Q: One arginine on a helix of the target meets all three binding loops (CDRs) of the starting nanobody. The target is a rubrerythrin diiron-binding domain-containing protein from Thermus.

Its sequence is: MDPVKVLQRAYQDELLDALRAEGAAQGVPYPHVRALLLEVARRERAHAEALAEALRRRGASLPPAPKPEEGGWETLLRLLSEEGLDRAYYLESTFPDPELEALFTRLGQEERLNQEAVRKAVMLIGGGL

The nanobody starts as: QVQLQESGGGLVQAGGSLRLSCAASGNISSRSDMGWYRQAPGKEREFVASISYLGLTDYADSVKGRFTISRDNAKNTVYLQMNSLKPEDTAVYYCAVPRFGFITSVSNVDYWGQGTQVTVSS

Co-folded model of the target and the binder:
């Protein structure tokens, strides 16, 4: 296992999630729900910065950032499902690298907050607010 | 549920080239890598190459510089361009969708294709 490739992969995933949460927030007319999604985006960007710092400490380059995505209901559903995969990836994967293990444990614990916020946003929009 | 259909296998002389394709049907998330594994007779199935949704790649050391993986997300299709083939590359090649990206263990694979035979004659 190459820790640089794992970090680069996670960095891109966190940025993609941030862009999706930001795009979804722009499409939501309700300020409370928009705030939930923007807080998810803020956490995803903080996660991406933590991963970028880990890459810099290893002398590695950052991979290209993904392109912004348009928001919508399907984007919210993808975000919800992929937050669950991210949490599982961070917490259920084991690595021989102790720094990577510790970082992923911290990020996995925080992804629970993202999963809950996106789930709440989906419920509020689907329930008619 | 994902179904995987490989194509492009066959018989080729050493030094030759083949291009494998694998089309996926069903829902492939942006967290799903696609990849190739192979199994020679009497050996365990082994990792060959993988590619993430955003184009990050990983290769087994034995194929680096000779094989190139690529994907077309619009077609849900992954390709393996195999150049400079050796008799040691003779195997059944399997398309795969792993659960966790860049974890190459066979137990990490959620979906397998049926396999396509590649035979490299000396």

Which arginine is it?

A: Target R9, numbering each chain sequentially, without an antibody scheme. Every structure and binding outcome here is computed, and nothing is measured.

Q: Binder R31 forms salt bridges with target D13, D17, E82 and D86, and F100 rests on target A88 and Y89. Would you estimate that R31N/F100Y strengthens, weakens or preserves binding?

A: Weakens it greatly, by this estimate, and no reliable pose emerges. Losing a positive charge among so many acids is a likely cause, though the edits are not separated. The start remains the reference, the best design so far, on which each trial builds.

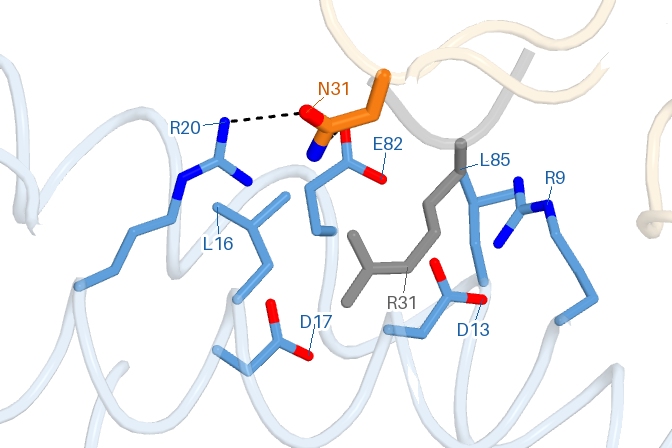
R31N near target D13, D17 and E82, with the old side chain gray, the new one orange and target residues blue. Only one of the repeated predictions is pictured each time, with dashes for its possible hydrogen bonds; the text counts only contacts that most of the models share.

Q: Binder T57's backbone hydrogen-bonds to target K5, D58 has no lasting contact, and R99 pairs with target E92. True or false: T57N/D58S/R99I binds about as well as the reference?

A: False; predicted binding is far worse, with no dependable placement. Removing R99's charge may contribute.

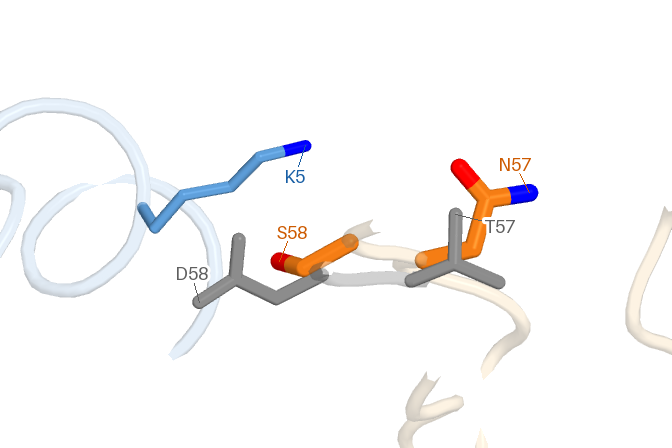
T57N/D58S beside target K5.

Q: Binder S52 grazes target R9, and F102 lies against target K5 and R9. What does S52H/F102Y do to binding?

A: Predicted binding becomes stronger, making this the reference. H52 lies against target R9 and hydrogen-bonds to Q12 and D13, while Y102 adds target V6. Binder D58 also gains a salt bridge to target K5. Histidine plausibly reaches polar partners that serine cannot, though either edit could be responsible.

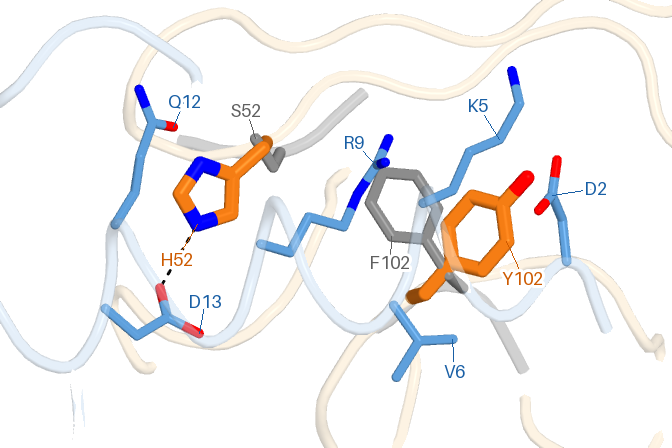
S52H/F102Y among target K5, V6, R9, Q12 and D13.

Q: Binder T57 now only brushes target K5 and R9, as G101 does target Y89. Is it correct that T57Q/G101Y outperforms the reference?

A: Incorrect; it is predicted to underperform badly. With no trustworthy pose, contacts cannot explain why.

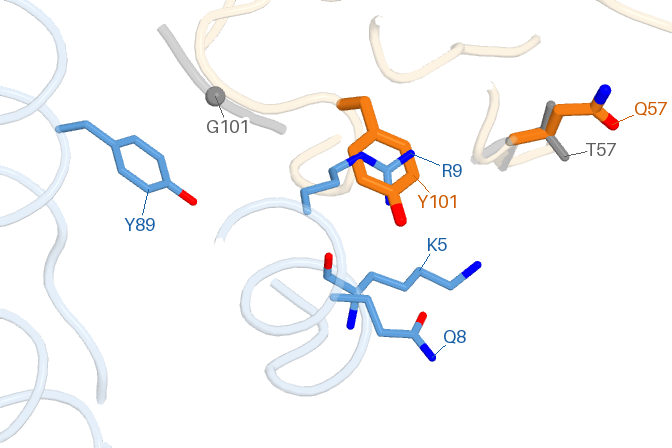
T57Q/G101Y laid onto the earlier pose, near target K5, R9 and Y89.

Q: Binder Y53 touches target L16, and L54 touches target Q12, L16 and P66. What is your estimate for Y53S/L54Y?

A: Much weaker binding, as modelled. Y54 keeps leucine's partners, but S53 loses its contact. Serine is probably too small to cover the hydrophobic target L16, though extra bulk at 54 may also matter.

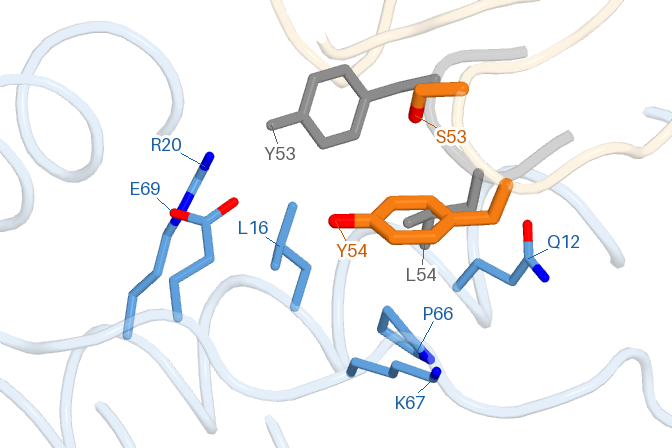
Y53S/L54Y near target Q12, L16 and P66.

Q: Binder G101 skims target Y89, Y102 covers target K5, V6 and R9, and I103 has no stable partner. G101Y/Y102F/I103G binds about like the reference: true or false?

A: False; it is predicted to bind better and becomes the reference. Y101 settles against target V6, A10, Y89 and Y90 and hydrogen-bonds to D13. F102 moves to target Y89, E92 and S93, while G103 grazes target M1. The tyrosine appears to fill a largely hydrophobic patch. Since G101Y also features in an earlier losing trial, its companions matter; perhaps glycine at 103 lets CDR3 rearrange.

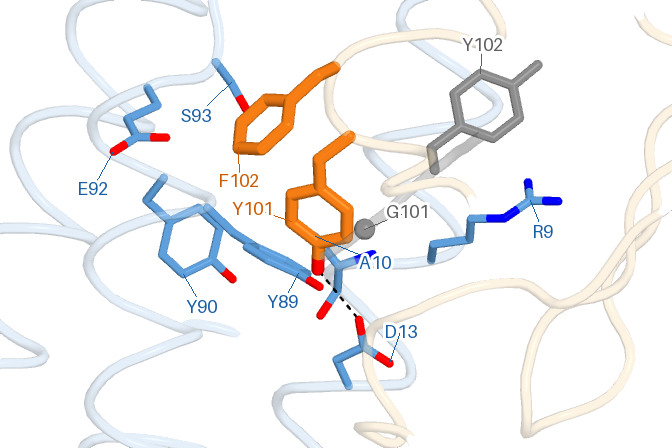
G101Y/Y102F near target D13, Y89 and Y90, with the old binder laid onto the new pose.

Q: Binder L56 contacts target Q8, R9, Q12 and P63, T57 brushes target R9, and F100 now covers target M1, K5, V6 and R9. What follows from L56I/T57Q/F100V?

A: Computed binding becomes far weaker. I56 keeps its neighbors but loses a backbone hydrogen bond to target R9, Q57 skims target K5, and V100 touches only target Y89. Valine may be too short to replace the ring.

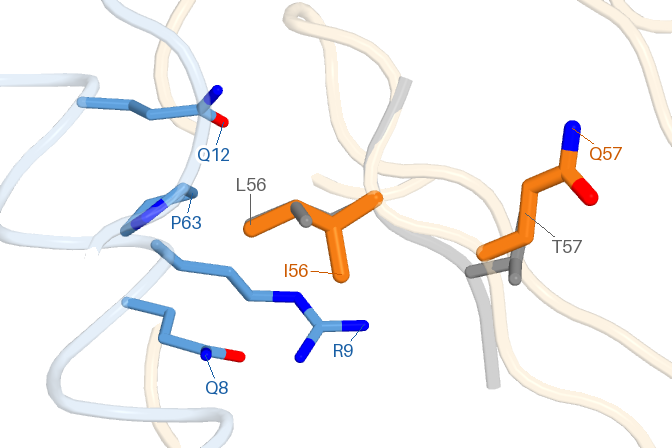
L56I/T57Q beside target Q8, R9, Q12 and P63.

Q: Binder S30 hydrogen-bonds to target R20 and E82, and R31 pairs with target D13, E14, D17 and D86. Does S30T/R31F outperform the reference?

A: No, it falls far short in the prediction and finds no convincing pose. Phenylalanine cannot form salt bridges, which probably matters more than threonine's added methyl group.

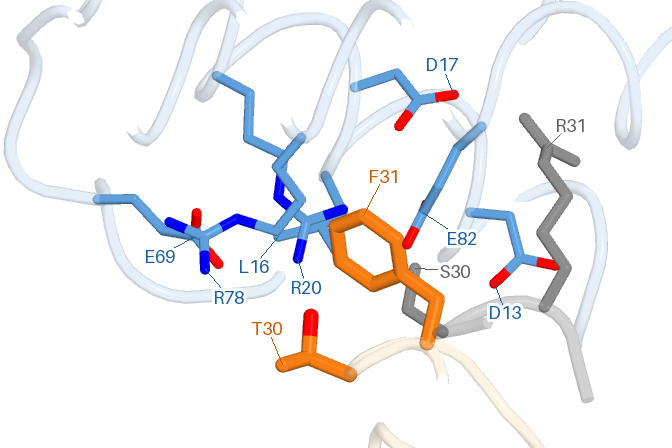
S30T/R31F laid onto the earlier pose, near target D13, D17, R20 and E82.

Q: Binder S30 has those same bonds, and D58 pairs with target K5. Does S30R/D58W strengthen, weaken or preserve binding?

A: Weakens it sharply, by this estimate, leaving the pose uncertain. Arginine may be repelled by target R20, and tryptophan offers target K5 no opposite charge.

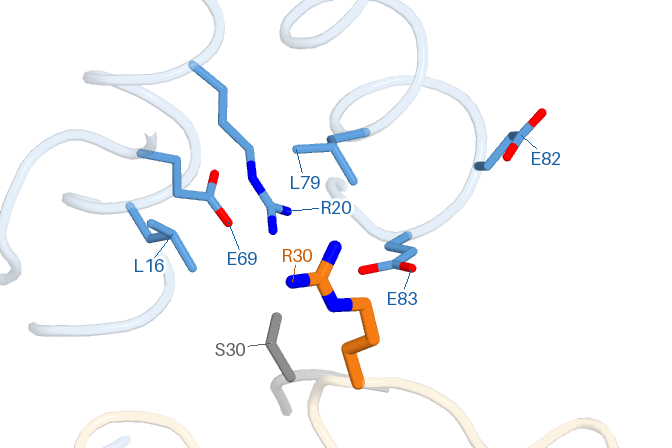
S30R near target R20, E82 and E83.

Q: Binder R31 sits among the target's acids, H52 contacts target R9 and D13, and L54 meets target Q12, L16 and P66. True or false: R31Y/H52Q/L54F matches the reference?

A: False; modelled binding is far worse, without a settled pose. The lost charge is again a suspect, but the other edits could contribute.

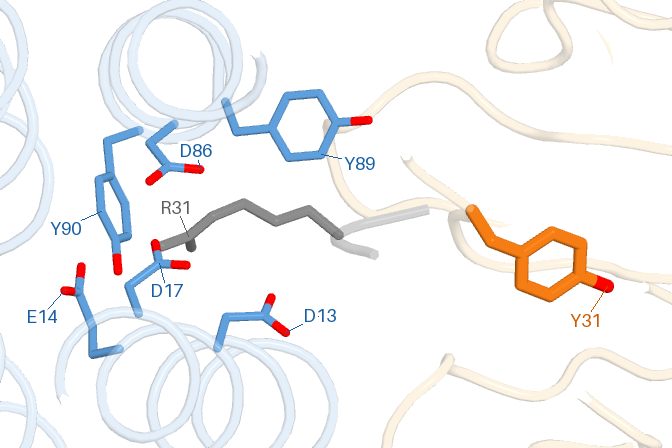
R31Y laid onto the earlier pose, among target D13, E14, D17 and D86.

Q: Binder S30 bonds to target R20 and E82, and H52 to target D13. What consequence does S30D/H52V have?

A: Predicted binding becomes much weaker. D30 gains a salt bridge to target R20 but sits near the similarly charged target E82. V52 still touches target R9 but cannot hydrogen-bond to D13. Repulsion and the missing bond may outweigh the new pairing.

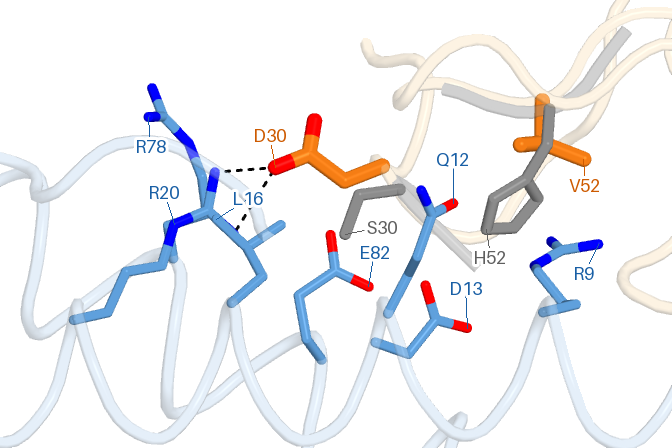
S30D/H52V near target R9, D13, R20 and E82.

Q: Binder P98 has no persistent contact, while S30 holds target R20 and E82. Is it correct that S30Y/P98I outperforms the reference?

A: Correct, as predicted, and it becomes the reference. Y30 lies along target D13, L16 and E83, hydrogen-bonding to D17 and, through its backbone, to E83. Binder R31 trades salt bridges with target D13 and D86 for packing against R87 and Y90. The ring's broader coverage is a plausible reason, though I98, still without a steady partner, could shape CDR3.

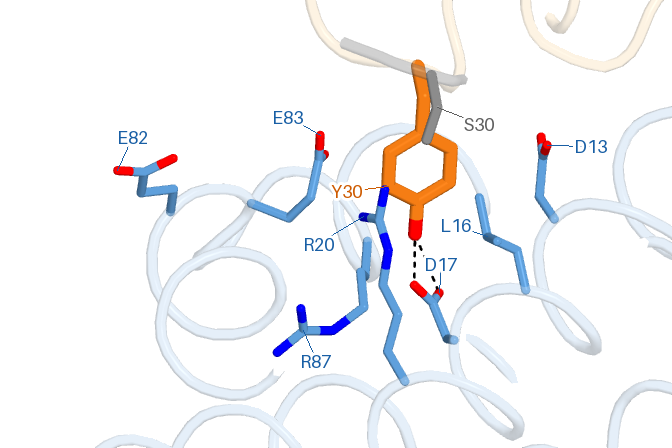
S30Y among target D13, L16, D17 and E83.

Q: Binder L56 contacts target Q8, R9, Q12 and P63, and T57 grazes target R9. Y101 meets target V6, A10, Y90 and F104 and bonds to D13. What is your estimate for L56V/T57Q/Y101F?

A: Binding weakens greatly, by this estimate. V56 loses target Q12, Q57 gains a backbone bond to target K5, and F101 keeps its packing but loses the bond to target D13. The hydroxyl may matter, although T57Q keeps appearing in losing variants and is never tested alone.

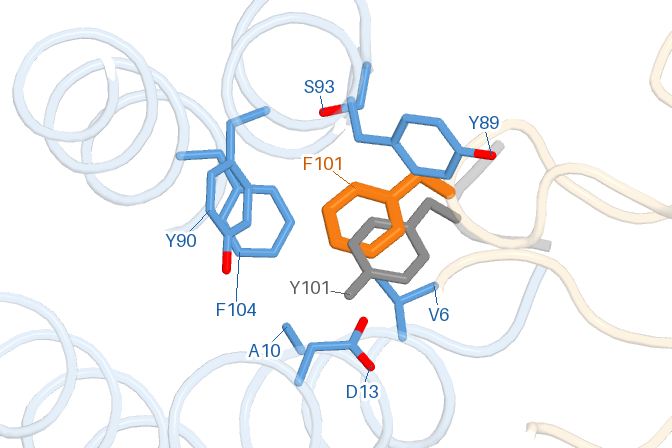
Y101F among target V6, A10, D13, Y90 and F104.

Q: Binder S29 bonds to target E83, Y30 spans target D13, L16, D17 and E83, and F100 covers target K5, V6 and R9. True or false: S29A/Y30T/F100Y is on par with the reference?

A: False; it is expected to bind far worse. The pose shifts, A29 and T30 touch only target E83, and Y100 lies against target R9 and Y89. Binder R31 loses target E14 and nears the positive target R20, so the shift may spoil its charge pairing.

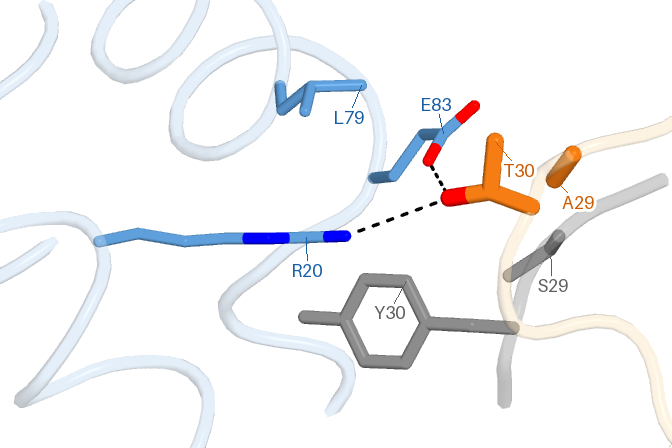
S29A/Y30T near target R20, L79 and E83, with the old binder laid onto the new pose.

Q: Binder S29 and Y30 have those same partners, and R31 pairs with target E14 and D17. What does S29K/Y30W/R31M do?

A: Computed binding becomes far weaker, with no credible pose. Methionine is long but uncharged, so it probably leaves those acids unpaired; the larger neighbors may also crowd CDR1.

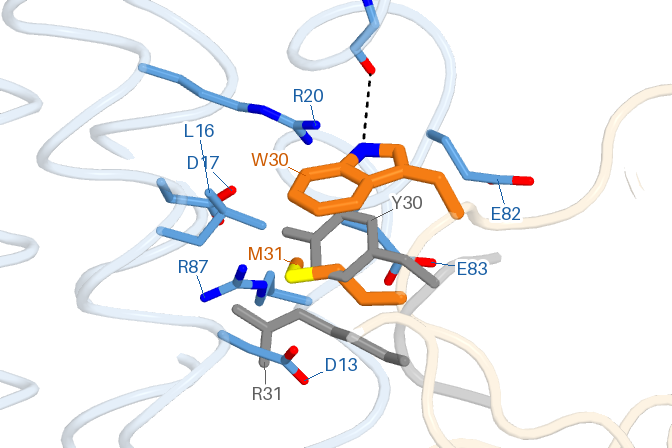
Y30W/R31M near target D13, D17, E83 and R87.

Q: Binder S32 hydrogen-bonds to target Y90, and F102 rests on target Y89 and S93. Does S32E/F102N beat the reference?

A: No, it is predicted to underperform. E32 bonds to target Y89 instead, and N102 touches only target E92. Giving up aromatic packing and disturbing CDR1's hold on target E83 may both cost something.

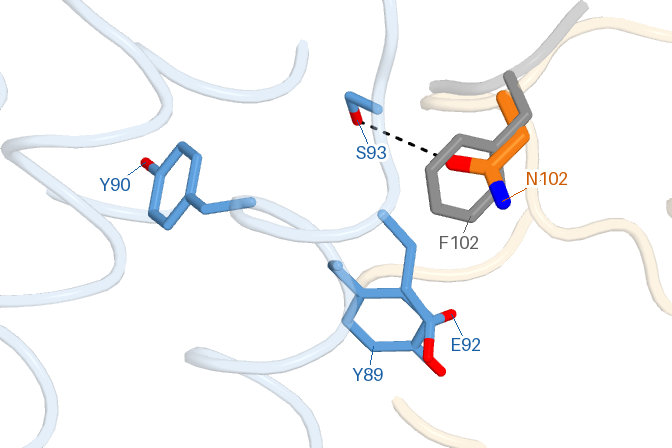
F102N near target Y89, E92 and S93.

Q: Binder R31 pairs with target E14 and D17, L54 touches target Q12, L16 and P66, and Y101 fills the patch around target V6 and Y90. How do you estimate R31N/L54Y/Y101G affects binding?

A: It weakens greatly, by this estimate, and no pose is reliable. Removing both a charge and a well-packed ring is the likely reason.

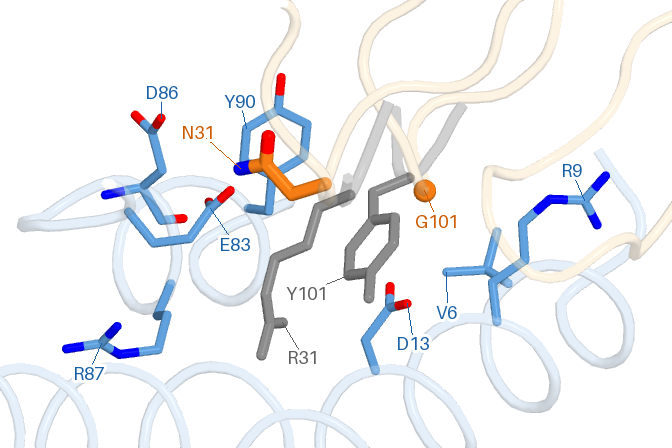
R31N/Y101G laid onto the earlier pose, near target V6, D13 and Y90.

Q: Which design comes out best overall?

A: The one carrying S30Y/S52H/P98I/G101Y/I103G, with position 102 back to phenylalanine. It is predicted to bind far better than the start, with a confidently modelled interface.

Its sequence is: QVQLQESGGGLVQAGGSLRLSCAASGNISYRSDMGWYRQAPGKEREFVASIHYLGLTDYADSVKGRFTISRDNAKNTVYLQMNSLKPEDTAVYYCAVIRFYFGTSVSNVDYWGQGTQVTVSS

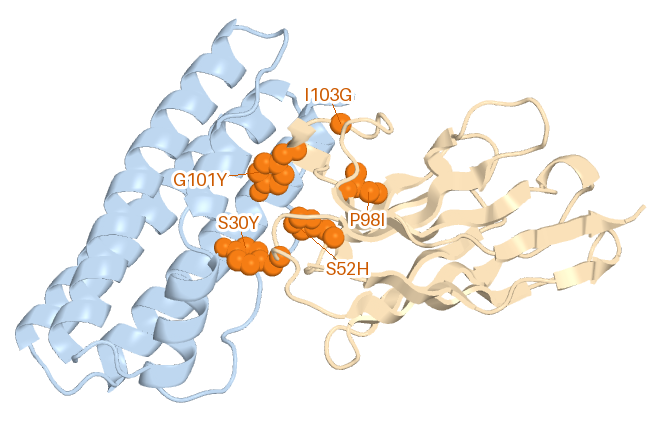
The final complex, with the target pale blue, the binder pale orange and side chains that differ from the start as orange spheres.

Q: What does this target want from a binder?

A: The predictions favor a positive charge facing its acids, surrounded by rings that pack and hydrogen-bond, although no trial isolates a single edit. In CDR1, that means arginine at 31 for target E14 and D17, tyrosine at 30 along target D13 and L16, and small hydroxyl side chains at 29 and 32. Aspartates at 33 and 58 complement target R9 and K5.

In CDR2, they favor histidine at 52 for target D13, a ring at 53 over target L16, and leucines at 54 and 56. In CDR3, they favor tyrosine at 101, reaching the hydrophobic patch and target D13, between phenylalanines at 100 and 102, with R99 against target Y89 and Y90.

They argue against uncharged replacements for binder R31, since every variant carrying one lacks a reliable pose. More tentatively, they discourage shrinking the contacting rings, putting glutamine at 57, or placing a charge at 30, where the target presents both acids and bases.